Scientist: The target is a HisA/HisF family protein from a Thermoplasmatota archaeon: MDKEVIPSLSLMDEKPVVVQDGEYEPYVYEGREQKLEGSLQKLGSYDRLYLLDLDGIEFNRPQTNALRKISTRKEVWADIGARDSKGITDAYIAGADRAVISTKTISSKECISNSIELSDELILSIEFKEEMISPSEEIRDMGMRGISEFCLEEGMDTIILVDLSDDRFEKKYLHRLPKGDYDLFVGGISKNEIDHLKHPNLSGFILGLEEAVKYNQN

The starting minibinder is: MISPEDLAIAAPGLARAMALDLPAIDVDLSDGSVAVLLWRQDGDRVSAALLIYPAELRTRRRRRRDGHAVGIATLEPRLGGPLRPVASKERPR

Structure prediction before any mutation:
Amino acid sequence: MDKEVIPSLSLMDEKPVVVQDGEYEPYVYEGREQKLEGSLQKLGSYDRLYLLDLDGIEFNRPQTNALRKISTRKEVWADIGARDSKGITDAYIAGADRAVISTKTISSKECISNSIELSDELILSIEFKEEMISPSEEIRDMGMRGISEFCLEEGMDTIILVDLSDDRFEKKYLHRLPKGDYDLFVGGISKNEIDHLKHPNLSGFILGLEEAVKYNQN
Amino acid sequence: MISPEDLAIAAPGLARAMALDLPAIDVDLSDGSVAVLLWRQDGDRVSAALLIYPAELRTRRRRRRDGHAVGIATLEPRLGGPLRPVASKERPR
């Protein structure tokens, strides 16, 4: 079965950015800094996009105008850094097709439960750098398996696993995920790694903007 | 765009959700589909999203089992003013 490749687009101050040496830098293509519209044009062959709203994620100041513009062009899975169900509602109001609950920003298990009661379209994103990243001690104590089982039992059907390290994706983290009927997407992975990754639920990959543009050109 | 008929249905739904302080409610649309209405208030501005499901996905149990929204509409009604649609789209599969 073919796996789906979904480009991620990271936005800071409404500008596309990429990671260079651990820092976010403006996206440059053929020597020229690219704005949002130019970046979307280069992703023209992709119907779906994973939005990382860095202002929402880092500062709880979602870039809702940018999300609106993107949503007119693409199906959008949006991580706007929701801390609670209000953030989830804001993502949908801005035009997200599926709102992302991310372990790195959601404030508590209760906030997850409240969000699930609002929508059946949610996606769980688990971010890790050796360990799962979360501001909530409760969520950290549950671990990757515990939070995954909780969300799946509540009716969610899609998990994104994101390795935030600078190193190769570590396959050992895949065995921490529960068995079940769900779609798994893996991010924080390079194009060169996607053919070697195996998991029974693996449905696709989230590739960063530069990798996705190159992948499209092959 | 959401139809004028469905906009007229959504307005009382929004008013009911606000009066009951419910962050989401189900609203039956004119063609038999159901919308999950989500809303937020920021000062005197009220914004809402309608996640639209076909009639066969009317119940939450069926939605969780059988599929996803087929459309989204967003509204920015003002308190006491006319509804103002902002955007709508049909979701591809």

Colleague: All structures and binding effects here are computed by a model, not measured.

Scientist: What do the binder mutations A24L and V36I do? Ala24 rests against the target's Leu118, which Val36 only grazes.

Colleague: Predicted affinity is lower, with no reliable binding pose. The space around target Leu118 may be too tight for the added bulk.

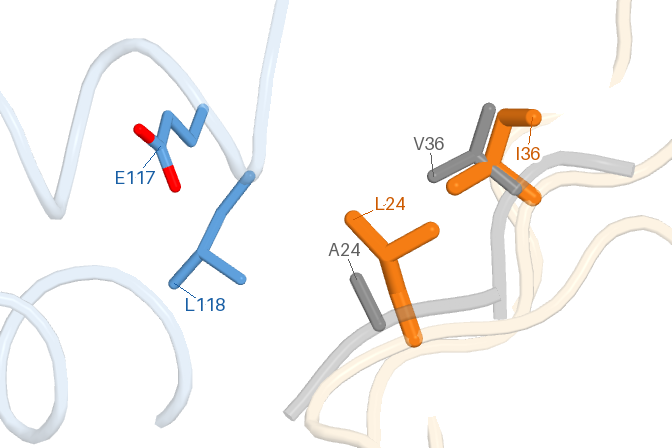
A24L and V36I near target Glu117 and Leu118, with old side chains gray, new ones orange and target residues blue. Here and below, any dashes link polar atoms that lie close in one sampled model; a bond that most other predictions lack is treated as absent in the text.

Scientist: And L51S with H68R? Leu51 lies against target Tyr92, while His68, in a loop, hydrogen-bonds to target Glu121.

Colleague: Computed binding goes up, and this becomes the parent sequence. Ser51 makes no lasting contact. Arg68 still touches Glu121 and forms a salt bridge with target Asp157, which may outweigh repulsion from target Arg98 nearby. Either mutation could be responsible.

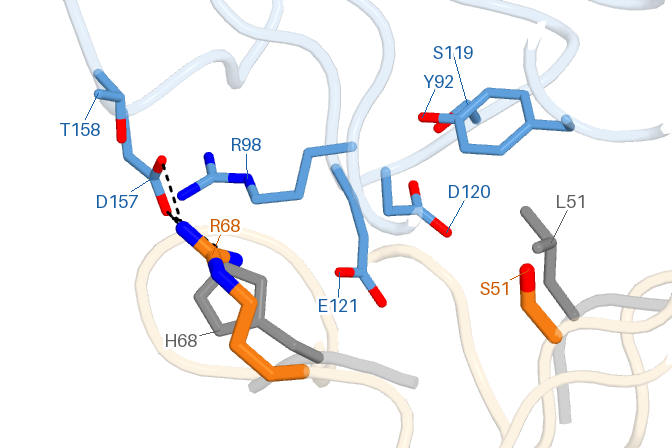
H68R and L51S with target Tyr92, Arg98, Glu121 and Asp157.

Scientist: What about W39M and A48Y, on neighboring strands? Both original residues brush target Ile93, and Trp39 also skims target Thr89.

Colleague: Predicted affinity is much lower, and no convincing complex forms. Such faint contacts don't explain that; the binder's own sheet may be disturbed.

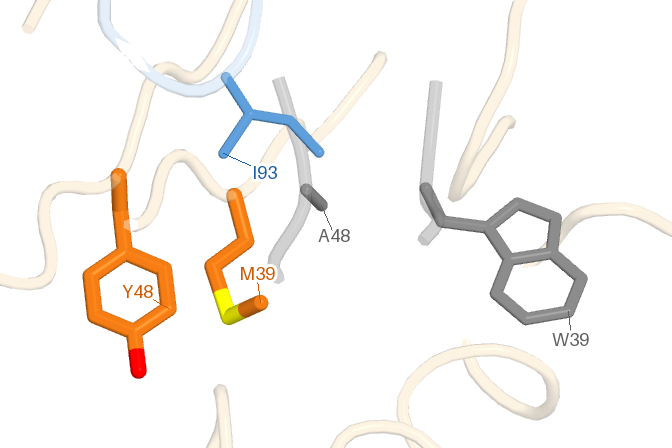
W39M and A48Y overlaid on the parent's pose, near target Ile93.

Scientist: How does R40V with R60K fare? Arg40 forms a salt bridge with target Asp90, and Arg60 with target Glu117 and Asp120.

Colleague: Computed binding drops sharply, leaving the pose uncertain. Valine cannot pair with an acid, and lysine keeps the charge but lacks arginine's broad hydrogen-bonding group. Either loss could matter.

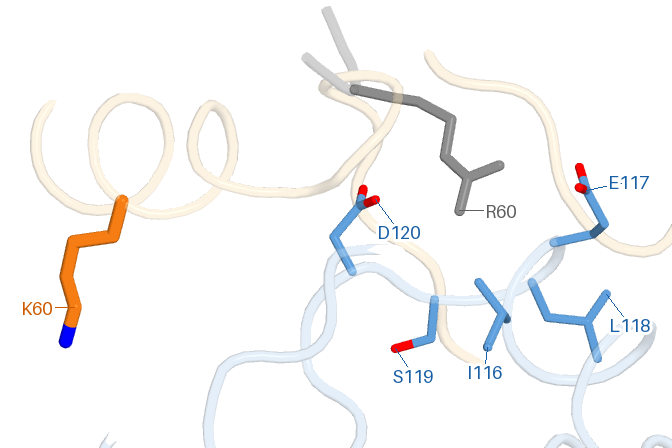
R60K overlaid on the parent's pose, beside target Ile116, Glu117 and Asp120.

Scientist: Take G67N and R91K. Gly67 scarcely meets target Glu121, while Arg91 pairs with that acid and target Asp97.

Colleague: The mutant has far lower predicted affinity and no dependable pose. Lysine may not span both acids, or the loop may need glycine's flexibility.

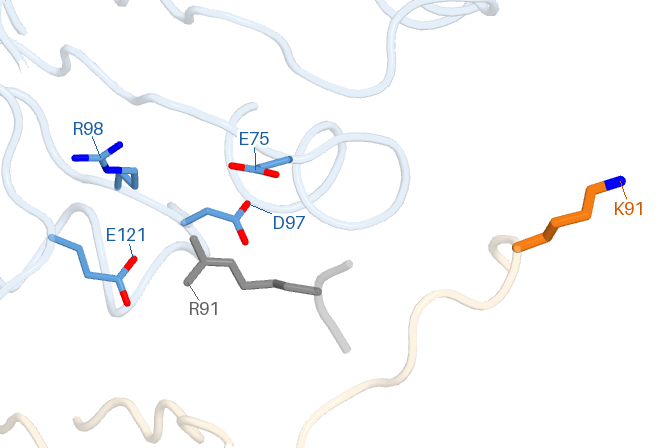
R91K overlaid on the parent's pose, near target Glu75, Asp97 and Glu121.

Scientist: And R68E with A69K? Arg68 pairs with target Asp157, and Ala69's backbone hydrogen-bonds to target Glu121.

Colleague: Computed binding goes down steeply, and the binder cannot be placed reliably. Glutamate would probably be repelled by those acids, while lysine might crowd the loop.

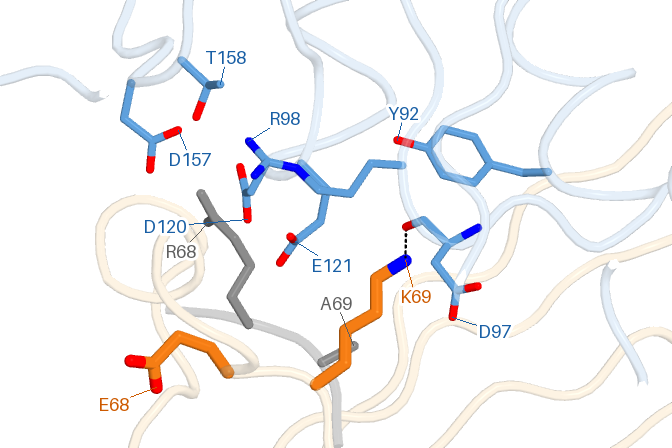
R68E and A69K with target Arg98, Glu121 and Asp157.

Scientist: Suppose A69N comes with K89Q. Ala69 has that backbone bond, and Lys89 reaches the target's Asp97 and the backbone of its Ser71 and Lys74.

Colleague: Predicted affinity is far lower, with no trustworthy pose. Losing the salt bridge to Asp97 is a plausible cause, though Asn69 may contribute.

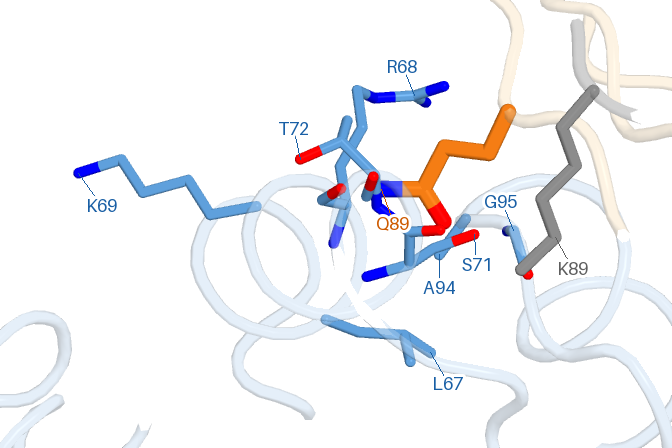
K89Q overlaid on the parent's pose, near target Arg68, Ser71 and Gly95.

Scientist: What happens with D66R and T74I? Asp66 sits at the edge of target Asp157. Thr74 hydrogen-bonds to the target's Arg68 and touches its Ile93.

Colleague: Computed binding goes up greatly, and both mutations join the parent sequence. Arg66 forms salt bridges with target Asp181 and Asp183, and hydrogen-bonds to the backbone of target Tyr182; its own backbone bonds to Asp157. Ile74 gives up the hydrogen bond but stays against Ile93. A positive charge likely suits this acidic patch, though isoleucine may help too.

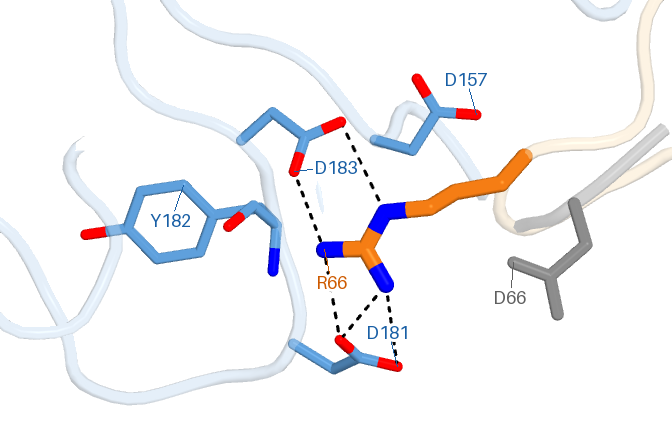
D66R with target Asp157, Asp181, Tyr182 and Asp183.

Scientist: How about I74Y and R91N? Ile74 touches target Ile93, and Arg91 now pairs with target Glu75, Asp97 and Glu121.

Colleague: They give much lower predicted affinity. Tyr74 lies against target Gly95 instead, and Asn91 hardly reaches Asp97. The lost salt bridges probably matter, as may tyrosine's bulk.

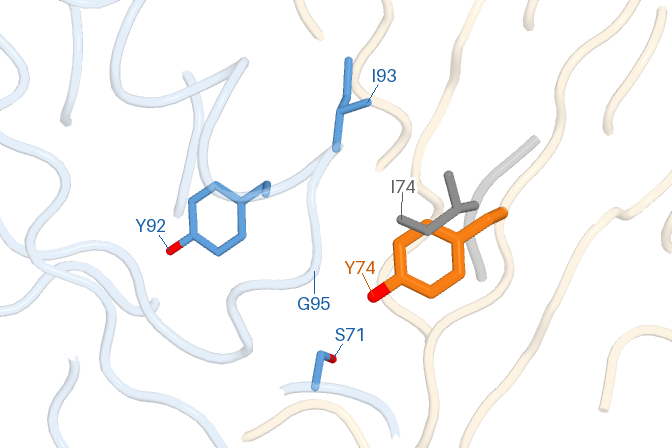
I74Y near target Ser71, Tyr92, Ile93 and Gly95.

Scientist: What does S51L do alone? Ser51 has no stable partner on the target.

Colleague: Computed binding falls a long way. Leucine regains target Tyr92, but binder Leu38 loses its packing with target Thr89, binder Tyr53 its packing with target Glu121, and binder Arg60 its salt bridge to target Glu117. Other contacts appear, so the larger residue seems to shift the binder into a less favorable fit.

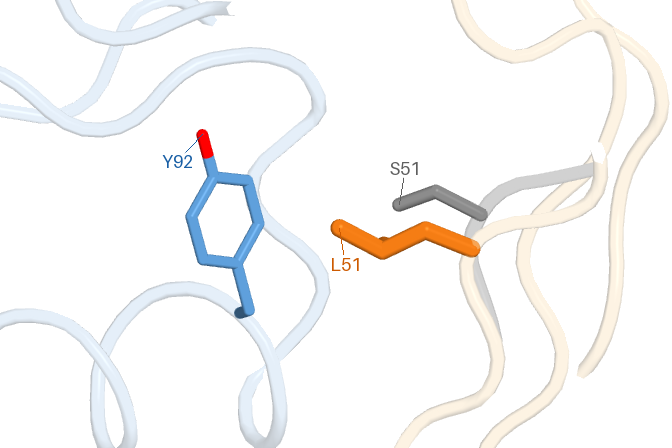
S51L beside target Tyr92.

Scientist: And S51L together with A69S, where alanine bonds to target Glu121 through its backbone?

Colleague: Predicted affinity is again far below the parent's. Ser69 adds a side-chain hydrogen bond to Glu121, and Leu51 meets target Tyr92, but the same links to target Thr89 and Glu117 disappear. The extra bond apparently cannot offset the leucine.

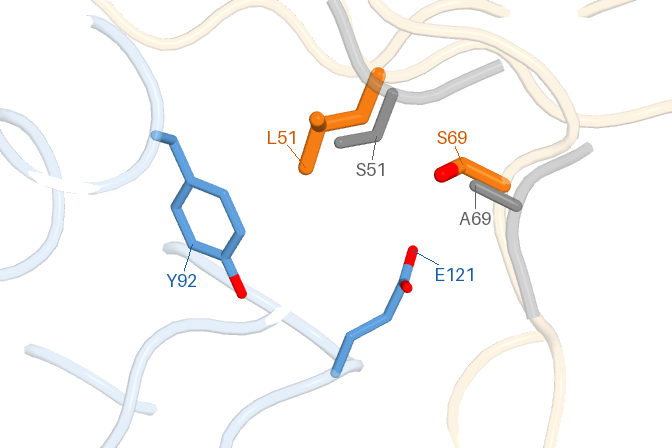
A69S and S51L with target Tyr92 and Glu121.

Scientist: What about R66L? Arg66 engages the target's Asp157, Asp181, Tyr182 and Asp183.

Colleague: Computed binding goes down heavily, and no clear pose emerges. This single mutation points to the importance of Arg66, probably because leucine offers those acids neither charge nor side-chain hydrogen bonds.

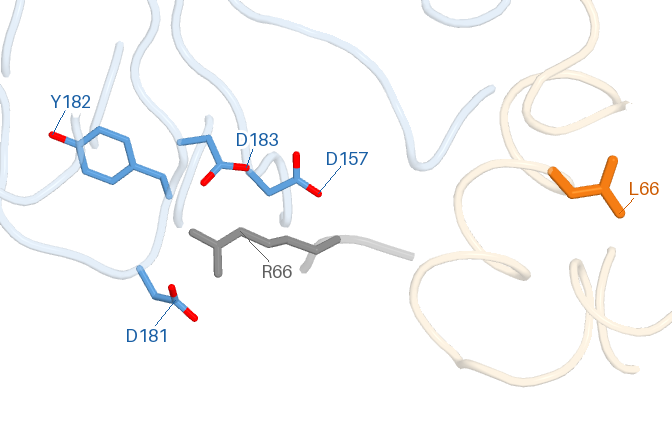
R66L overlaid on the parent's pose, near target Asp157, Asp181, Tyr182 and Asp183.

Scientist: And R66E, replacing the same arginine?

Colleague: Predicted affinity is lower, though by less than with leucine. Glu66 holds no steady contact, while binder Arg60 and Arg68 gain bonds to the target's backbone. Charge repulsion alone cannot explain that order. Both mutants lose arginine's salt bridges, but glutamate may sit more comfortably in water.

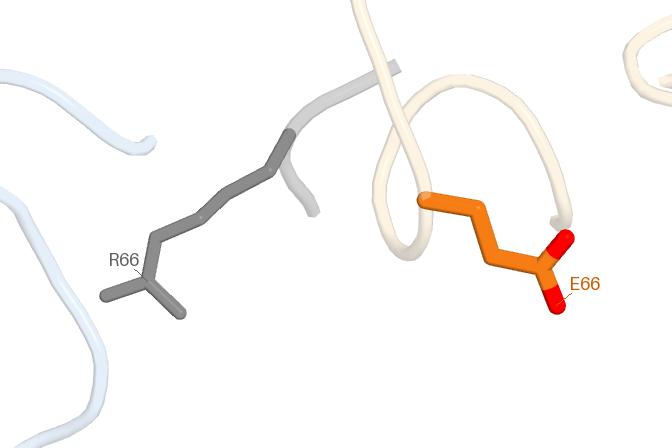
R66E, with the parent binder overlaid on the mutant's pose.

Scientist: Consider V36K and R64H. Val36 grazes target Leu118, while Arg64 bonds to the backbone of target Glu154 and touches target Gly155.

Colleague: There is a large fall in computed binding. Lys36 lies against target Leu118 and Ser119, His64 disengages, and binder Arg60 loses its salt bridge to target Glu117. A loosened loop or a charge beside leucine could be the cause.

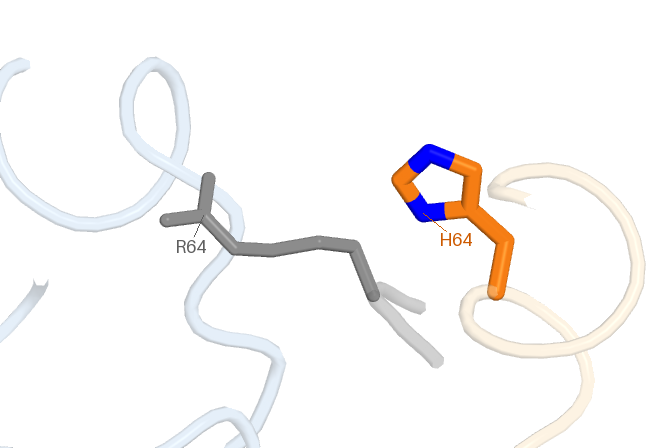
R64H, with the parent binder overlaid on the mutant's pose.

Scientist: What does P77M do? Pro77 sits in a strand, with no consistent target contact.

Colleague: Predicted affinity is higher, so Met77 enters the parent sequence. It has no consistent contact either, so the interface doesn't explain the gain. Replacing proline might make the strand more regular.

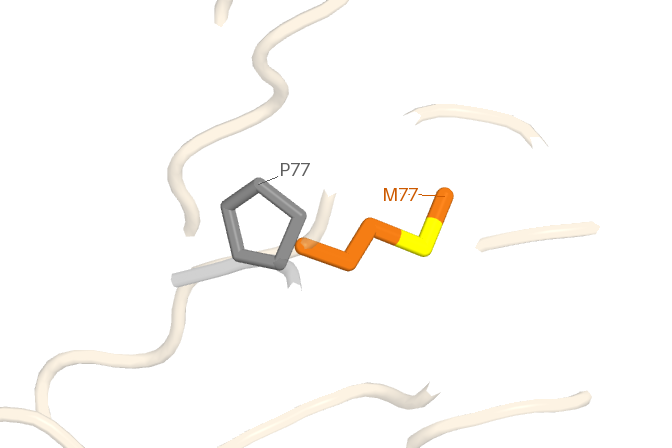
P77M, with no target residue close enough to show.

Scientist: And I72Q with P92R? Ile72 rests on target Gly95, and Pro92 has no regular partner.

Colleague: Computed binding is essentially unchanged, so the parent sequence stays. Gln72 hydrogen-bonds to target Asp97 and the backbone of target Gly95 and Ala96, while Arg92 stays unengaged. The new bonds may only repay the cost of taking polar groups out of water.

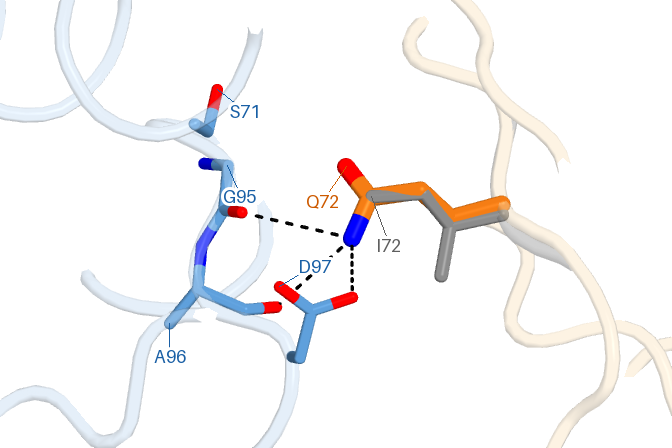
I72Q near target Ser71, Gly95, Ala96 and Asp97.

Scientist: Which design comes out best overall?

Colleague: The one carrying L51S, D66R, H68R, T74I and P77M, with far higher predicted affinity than the start and a confidently modelled interface: MISPEDLAIAAPGLARAMALDLPAIDVDLSDGSVAVLLWRQDGDRVSAALSIYPAELRTRRRRRRRGRAVGIAILEMRLGGPLRPVASKERPR

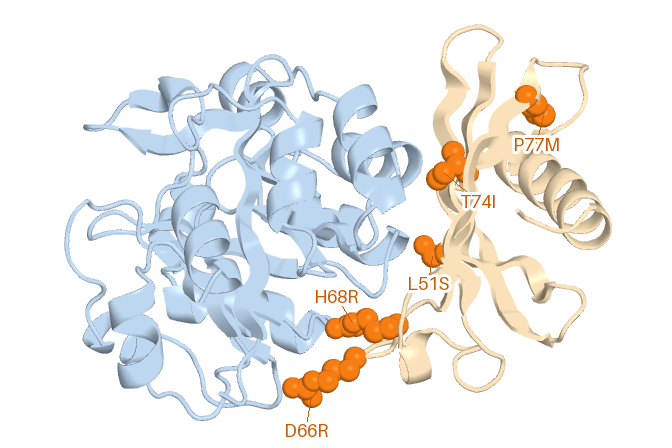
The final complex, with the target pale blue, the binder pale orange and the mutated side chains as orange spheres.

Scientist: So what does this target want from a binder?

Colleague: The predictions favor positive side chains facing its acids. The clearest case is binder Arg66 against target Asp181 and Asp183. Binder Arg40, Arg60, Arg68, Lys89 and Arg91 also form salt bridges, though their mutations all come paired with others. Beside this network, binder Ala24, Leu38, Ala49 and Ile74 supply nonpolar cover for the patch formed by target Tyr92, Ile93 and Leu118.

On the binder, the predictions also prefer serine to leucine at 51, and methionine to proline at 77. They argue against removing or reversing the interface's positive charges and, less certainly, against swapping arginine for lysine or enlarging Ala24, Ala48 and Ala69. An added contact is expected to help only if the rest of the interface stays well seated.